# Mutational analysis of a minibinder against a bacterial MoaB/Mog domain protein

The starting design was a 63-residue minibinder that lay against a bacterial MoaB/Mog domain-containing protein, mainly through its first helix and third strand. All structures and binding outcomes described here were predicted computationally, and none was measured.

Target sequence: MKTAFVITVSDRASAGVYKDLSGELLAHGLIELGYEVTGRCTVKDDIPQITEALLSAVQLKTNLIITTGGTGVSPKDLTPEATRPLIKIDIPGFSEALREFSRSKTPTADLTRGVAGINGNSLIVNLPGSPNAVRDGLVIVKRLAQHIHDQLAGYDHN

Starting design: VDAEFREFAAARFRRLARALPGEDDTVTVDMTQDGDTVTASMDYRRDGATREIVFRFERPEAQ

The two are predicted to dock like this:
Amino acid sequence: MKTAFVITVSDRASAGVYKDLSGELLAHGLIELGYEVTGRCTVKDDIPQITEALLSAVQLKTNLIITTGGTGVSPKDLTPEATRPLIKIDIPGFSEALREFSRSKTPTADLTRGVAGINGNSLIVNLPGSPNAVRDGLVIVKRLAQHIHDQLAGYDHN
Amino acid sequence: VDAEFREFAAARFRRLARALPGEDDTVTVDMTQDGDTVTASMDYRRDGATREIVFRFERPEAQ
């Protein structure tokens, strides 16, 4: 069974002021896709905190690490900048597929700056923070993630 | 209340907390349960600053 870890990036959710519906939806959706969700966490919109949470999951060799939040163009949207230094192999096609899937429903989907890529055996994916963006992200995960996990394990050599 | 679920969550929390950079300076830990979710709030120090992280663990039967 492949493992997953969910990171919510939100000043409000981190302060406990507001329930993290997107993180909960994402964790539940990953379980439905067959992942063992080892846990989830909430961090502020702060590069060191986001990077440290990502590094913790990478160090535990988590197969799929997904963030939700912090991918827009506001000054506090810092998740791509916190994530990109950890990416050893960039997968721009993942983020392209997400934007393509989402733009027919949400024209501003093209403004999202999230990245996706590999560190060791970990696939790292940034998603926008809304429940709809999480649902869209789960569609793209369903399409692509197992192929990526198989290639990292050396099983998909054609 | 639910000793098996709390042990499950505590084991996962310990692994994640140990993997955090700067884990040597853990300041406080508080663990509570709300239904099918265990929440672990942790303060830790890194580079002279105290940071907070909140972990959540879902009950396996709820999956």
């Amino acid at each position: 069974m492949k493992t997953a870890f969910v990171i919510t990036v939100s000043d409000r959710a981190s302060a406990g002021v507001y329930k993290d519906l997107s993180g909960e939806l994402l964790a539940h959706g990953l379980i439905e896709l067959g992942y063992e969700v080892t846990g989830r966490c909430t961090v502020k919109d702060d590069i060191p905190q986001i990077t440290e949470a990502l590094l913790s999951a990478v160090q535990l060799k988590t197969n799929l690490i997904i963030t939700t939040g912090g991918t827009g163009v506001s000054p506090k949207d810092l998740t791509p900048e916190a994530t990109r230094p950890l990416i050893k192999i960039d997968i721009p096609g993942f983020s392209e597929a997400l934007r393509e899937f989402s733009r027919s429903k949400t024209p501003t989907a093209d403004l999202t700056r999230g990245v996706a890529g590999i560190n060791g055996n970990s696939l790292i994916v940034n998603l926008p923070g809304s429940p709809n963006a999480v649902r869209d992200g789960l569609v793209i995960v369903k399409r692509l993630a197992q192929h990526i996990h198989d290639q990292l394990a050396g099983y998909d050599h054609n | 209340v639910d000793a098996e679920f709390r042990e499950f969550a505590a084991a996962r929390f310990r692994r994640l907390a140990r993997a955090l950079p700067g884990e040597d300076d853990t300041v406080t830990v508080d663990m509570t349960q709300d239904g099918d979710t265990v929440t672990a709030s942790m303060d830790y120090r890194r580079d002279g600053a105290t940071r907070e992280i909140v972990f959540r663990f879902e009950r396996p039967e709820a999956q």

Binder strand 3 paired with a target strand through backbone hydrogen bonds, from Val54 to target Thr42 and from Arg56 to target Arg40. Alongside, binder Ile53 and Phe55 covered a hydrophobic patch formed by target Phe5, Cys41 and Val43. On binder helix 1, Arg12 formed a salt bridge with target Glu36, while Leu16 and Ala19 rested against the target helix bearing Ser56 and Leu60. Binder Tyr44, Arg46 and Arg51 converged on target Glu52.

Each mutant was made from, and compared with, the working design, meaning the best design up to that point. All mutations were in the binder.

## 1. L16A and A19L

Combining L16A and A19L in helix 1 had a strongly negative predicted effect. Leu16 had contacted target Phe5 and Leu60, and Ala19 had sat against target Ser56, Gln59 and Leu60. The mutant, which removed bulk at one position and added it a turn later, could not be placed reliably on the target and was discarded.

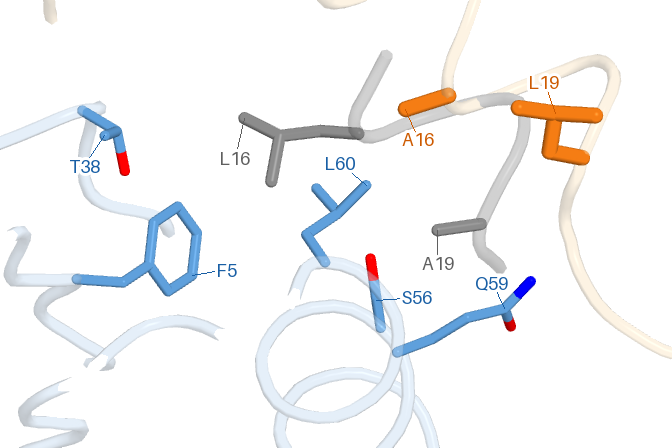
L16A and A19L overlaid on the earlier pose near target Phe5, Ser56, Gln59 and Leu60, with old side chains in gray, new ones in orange and target residues in blue. Only one of the repeated predictions is pictured each time, with dashes for its possible hydrogen bonds; the text counts only contacts that most of the models share.

## 2. I53M and F55Y

With I53M and F55Y in strand 3, the modelled interface deteriorated sharply. Ile53 had covered target Cys41 and Val43, and Phe55 target Phe5 and Cys41. A more flexible chain or an added hydroxyl may have disturbed this patch, but no dependable binding mode emerged to distinguish the two.

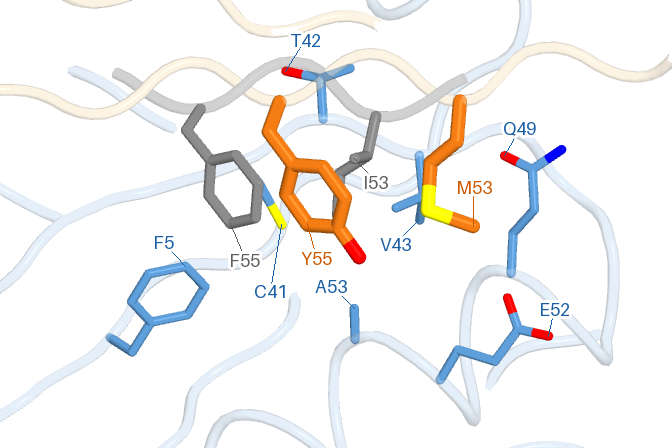
I53M and F55Y near target Phe5, Cys41 and Val43.

## 3. A19L

A19L alone had a large negative predicted effect. Alanine had fitted against target Ser56, Gln59 and Leu60, whereas the leucine mutant had no well-defined position on the target. This suggested that the two helices approached too closely to accommodate a larger side chain easily.

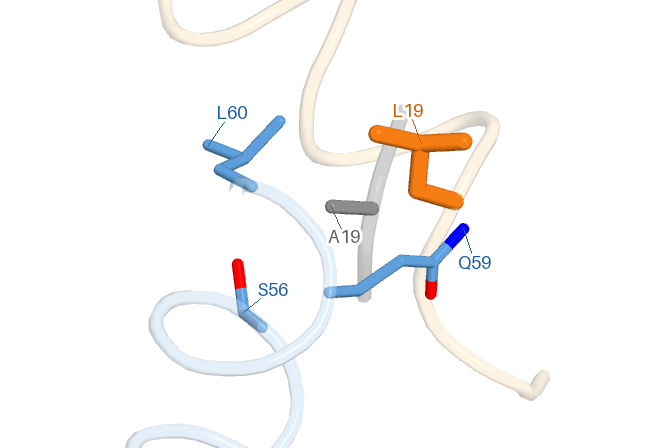
A19L overlaid on the earlier pose, beside target Ser56, Gln59 and Leu60.

## 4. A19L and F55Y

When A19L was paired with F55Y, the modelled interface again deteriorated severely. No credible complex was obtained, so the fate of the contacts around target Leu60 and Phe5 could not be followed. A19L had been enough to produce such a loss, and F55Y did not offset it. The starting design remained the working design.

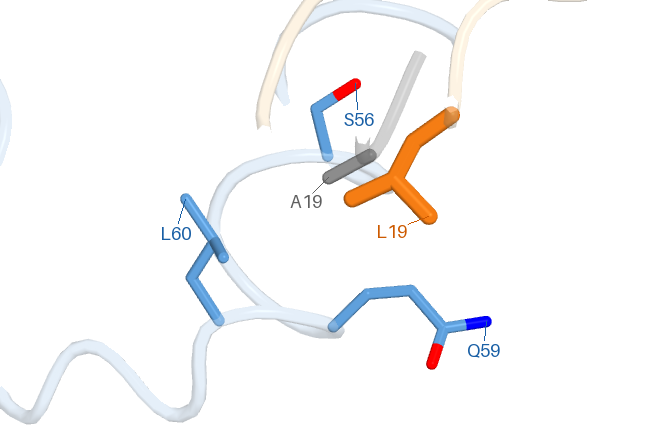
A19L facing target Ser56, Gln59 and Leu60.

## 5. F55Y and R56Y

The strand 3 mutations F55Y and R56Y improved the modelled interface, and both entered the working design. Tyr55 retained the contacts with target Phe5 and Cys41. Tyr56 kept the backbone hydrogen bond and packing with target Arg40, although the hydrogen bond to target Thr42 disappeared. Elsewhere, target Glu52 lost its salt bridge with binder Arg46 and its packing against binder Tyr44.

Arg56 had placed a positive charge beside target Arg40, so a neutral ring plausibly relieved repulsion while preserving packing. Neither mutation was tested alone, however.

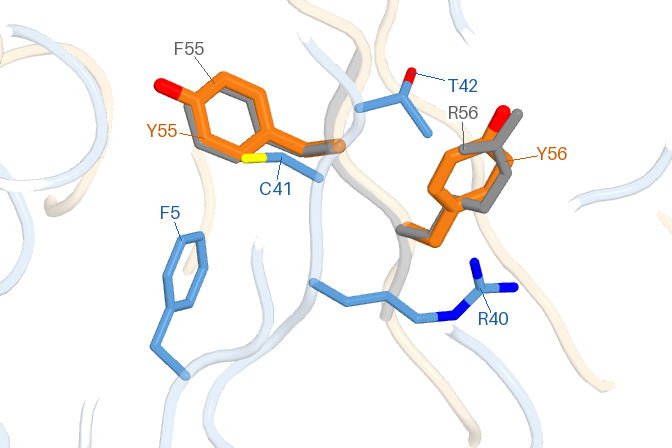
F55Y and R56Y with target Phe5, Arg40, Cys41 and Thr42.

## 6. Y44E and R46K

The predicted effect of Y44E and R46K, both in strand 2, was strongly negative. Tyr44 had hydrogen-bonded to target Glu52, which Arg46 only grazed in the working design. The mutant's placement was too uncertain to interpret, but replacing a hydrogen-bond donor with a carboxylate may have repelled that glutamate.

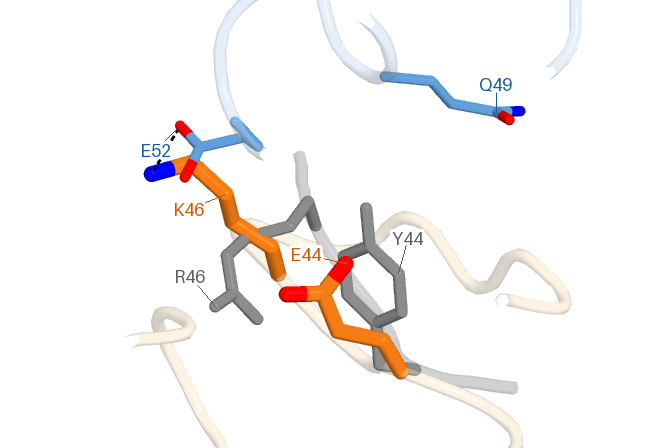
Y44E and R46K near target Gln49 and Glu52.

## 7. V54N and Y56Q

Introducing V54N and Y56Q into strand 3 made the modelled interface deteriorate greatly. The backbone hydrogen bonds to target Thr42 and Arg40 survived, and Gln56 added a hydrogen bond to the latter. Binder Tyr44 and Arg46 regained their packing and salt bridge with target Glu52, while binder Leu20 lost contact with target Ser56.

These contacts did not explain so large a loss. One possibility is that valine and tyrosine supported the strand conformation better than asparagine and glutamine.

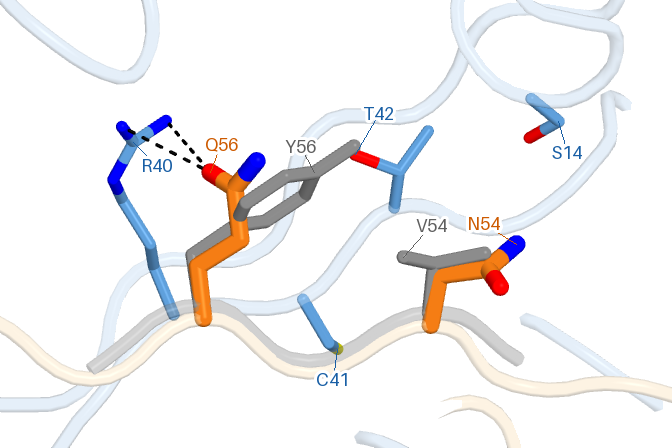
V54N and Y56Q alongside target Arg40, Cys41 and Thr42.

## 8. E52K and Y55R

E52K and Y55R, also in strand 3, had a severely negative predicted effect. The binder's own Glu52 had formed a salt bridge with target Lys44, and Tyr55 had covered target Phe5 and Cys41. The mutant found no convincing orientation, perhaps because it set lysine against lysine and brought a charge onto a hydrophobic patch.

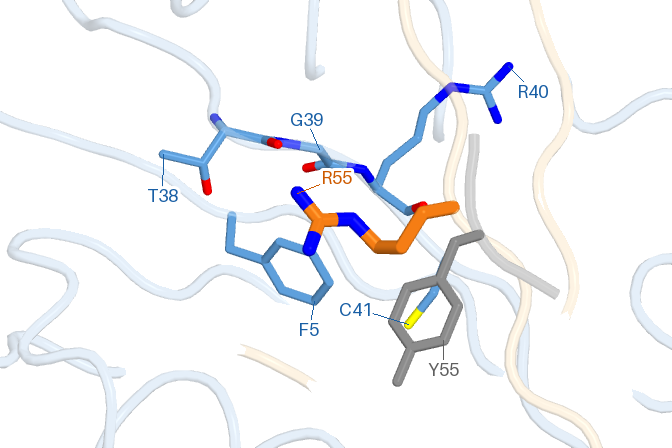
Y55R overlaid on the earlier pose, near target Phe5, Arg40 and Cys41.

## 9. R15Y and F57Y

After R15Y in helix 1 and F57Y in strand 3, the modelled interface deteriorated steeply. Arg15 had leaned on target Leu60, and Phe57 on target Gly39. Glycine lets a ring approach the backbone closely, where a hydroxyl might be hard to accommodate, but there was no trustworthy complex in which to check this.

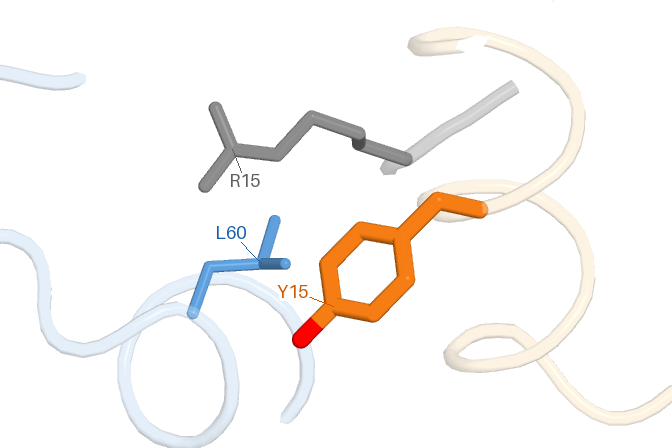
R15Y beside target Leu60.

## 10. P21L and F57Y

Pairing P21L in helix 1 with F57Y also gave a large negative predicted effect. Pro21 had touched target Glu52 and Leu55, and Phe57 target Gly39, but the new contacts could not be assigned. F57Y was shared with mutant 9, which cast suspicion on it without isolating it.

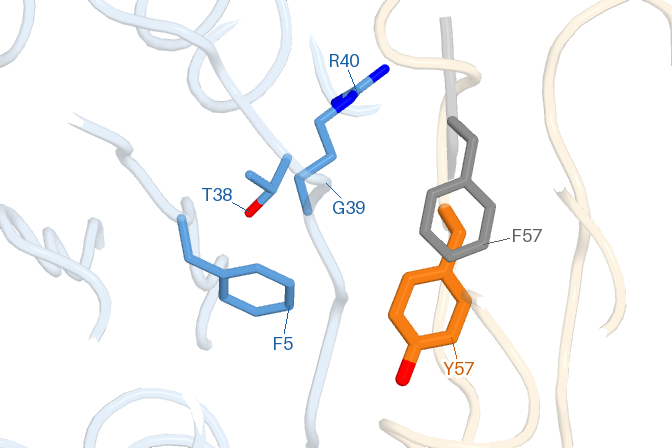
F57Y near target Phe5, Thr38, Gly39 and Arg40.

## 11. Y56Q and F57H

Y56Q and F57H together caused a major deterioration of the modelled interface. The original rings had lain against target Arg40 and Gly39, respectively, and the mutant did not settle into a reliable arrangement. Smaller, more polar side chains may have covered this stretch of the target less effectively.

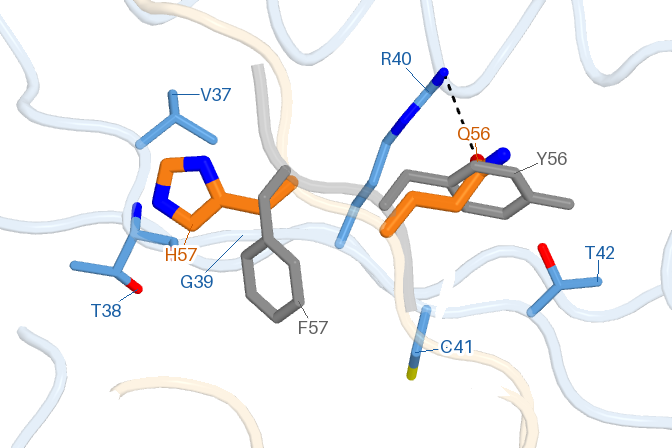
Y56Q and F57H along target Thr38, Gly39, Arg40 and Thr42.

## 12. L16H

The single mutation L16H in helix 1 had a positive predicted effect and was carried forward. Like leucine, His16 lay against target Phe5 and Leu60, while binder Pro21 lost its contact with target Leu55. The contacts offered no clear explanation, although a ring able both to pack and to hydrogen-bond may suit a site bordered by target Thr38 and Ser56.

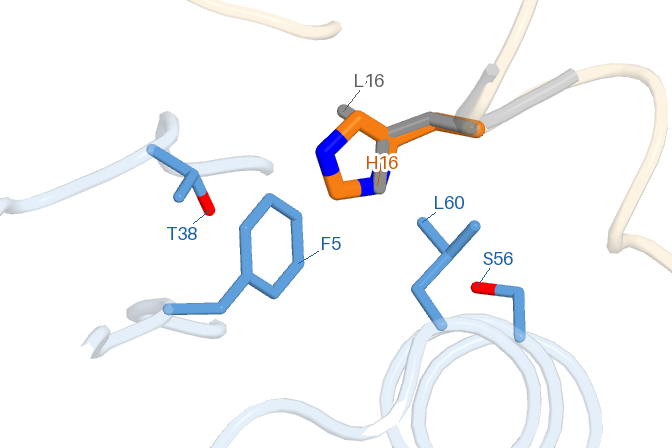
L16H among target Phe5, Thr38, Ser56 and Leu60.

## 13. L20I and P21E

With L20I and P21E at the end of helix 1, the modelled interface deteriorated sharply. Both original residues had touched target Glu52. Ile20 kept only the contact with target Ser56, and Glu21 had no consistent partner. A new hydrogen bond from binder His16 to target Ser56, and packing of binder Tyr44 against target Glu52, did not compensate. A β-branched residue in the helix, or an added negative charge near the target glutamate, may have been responsible.

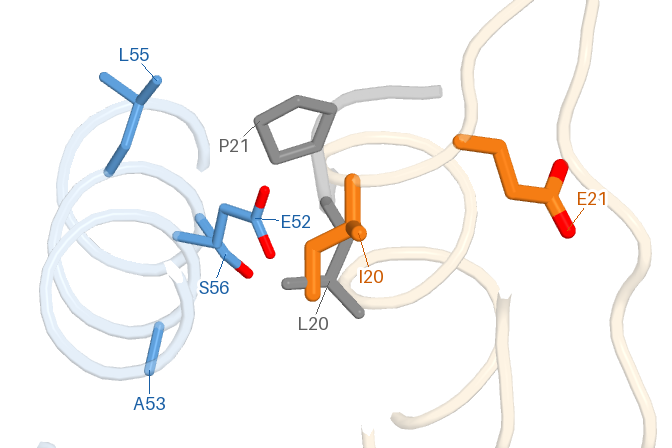
L20I and P21E opposite target Glu52, Leu55 and Ser56.

## 14. R46H and Y55W

For R46H in strand 2 with Y55W in strand 3, the predicted effect was negative. Arg46 again formed a salt bridge with target Glu52 in the working design, and His46 reduced this to simple packing. Trp55 reached the same target residues as tyrosine, Phe5 and Cys41, while binder Leu20 lost contact with target Glu52. The missing charge pair was a plausible cause, as was the bulkier ring.

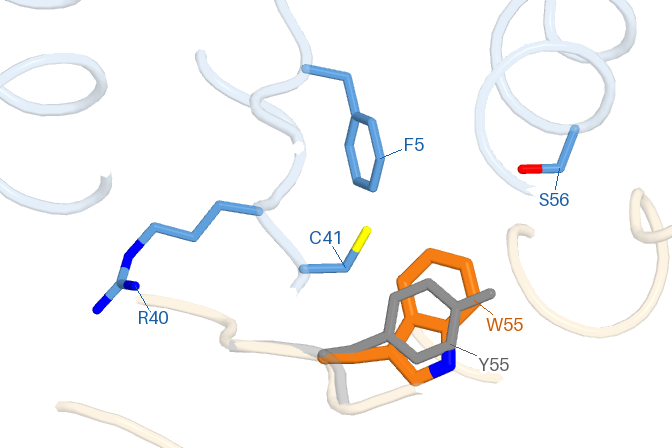
Y55W near target Phe5, Cys41 and Ser56.

## 15. A19L

A19L, now in a design carrying His16, Tyr55 and Tyr56, made the modelled interface deteriorate and was not retained. This time the complex remained interpretable. Leu19 kept alanine's contact with target Leu60 but exchanged target Ser56 for Gln59, and binder His16 gained a hydrogen bond to target Ser56. Leucine could apparently be accommodated in this background, although alanine still seemed the better fit.

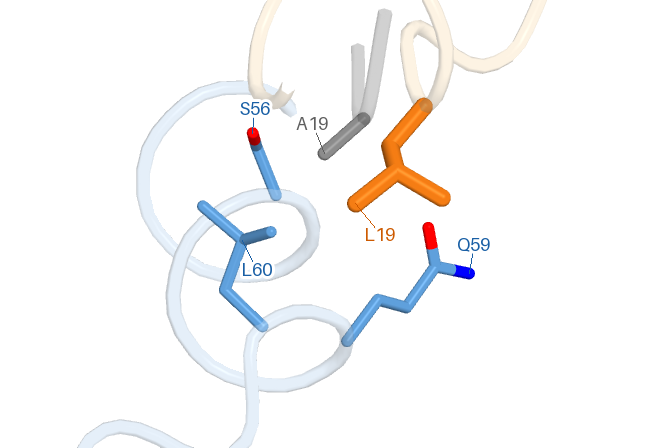
A19L with target Ser56, Gln59 and Leu60.

## 16. P21A and E58D

P21A in helix 1 and E58D in strand 3 improved the modelled interface, and both were kept. Glu58 had only brushed target Arg40 in the working design, whereas Asp58 formed a salt bridge with it. Ala21 gave up proline's contact with target Glu52. Binder Arg51 also stopped packing against target Pro48, Gln49 and Glu52, and binder Asp47 came near the like charge of that glutamate. The shorter acid at position 58 may have placed its charge well enough to outweigh these costs, but the two mutations were not separated.

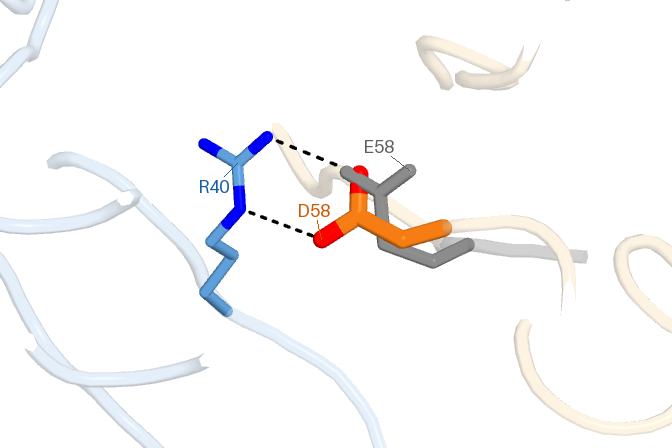
E58D beside target Arg40.

## Final design

Mutant 16 was the best design overall, carrying L16H, P21A, F55Y, R56Y and E58D.

Final sequence: VDAEFREFAAARFRRHARALAGEDDTVTVDMTQDGDTVTASMDYRRDGATREIVYYFDRPEAQ

Its interface was predicted with confidence and was greatly improved over the starting model. The strand pairing persisted, and binder His16 now also hydrogen-bonded to target Thr38.

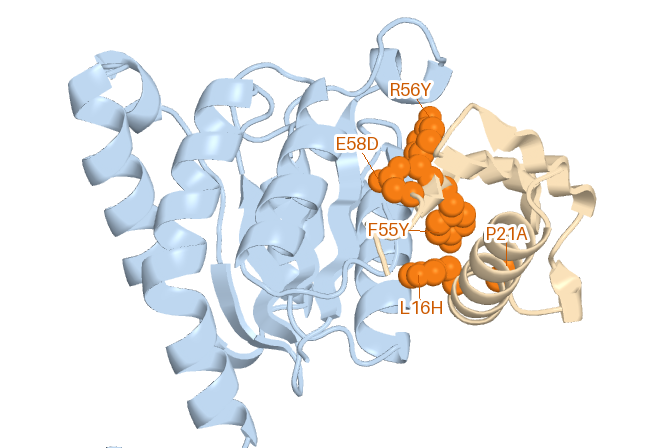
The final complex, with the target in pale blue, the binder in pale orange and side chains that differ from the start as orange spheres.

## What the predictions favored

The predictions favored a binder strand that paired with target Thr42 and Arg40 through the backbone of positions 54 and 56, with hydrophobic or aromatic side chains alongside. Binder Ile53 and Tyr55 covered target Phe5, Cys41 and Val43, and binder Phe57 lay over target Gly39. Beside target Arg40, the preferred arrangement was a neutral ring at binder position 56 and a short acid at 58.

On the binder helix, the models favored histidine over leucine at 16 and alanine over leucine at 19, with Leu20 against the target helix and Arg12 paired with target Glu36. Target Glu52 was served by a hydrogen-bond donor at binder position 44 and arginines at 46 and 51.

The clearest change to avoid was added bulk at binder position 19. Evidence from paired mutations also argued against charge on the hydrophobic patch, more polar replacements for binder Val54, Tyr56 or Phe57, acids at binder positions 21 or 44, and loss of the salt bridges to target Lys44 and Glu52.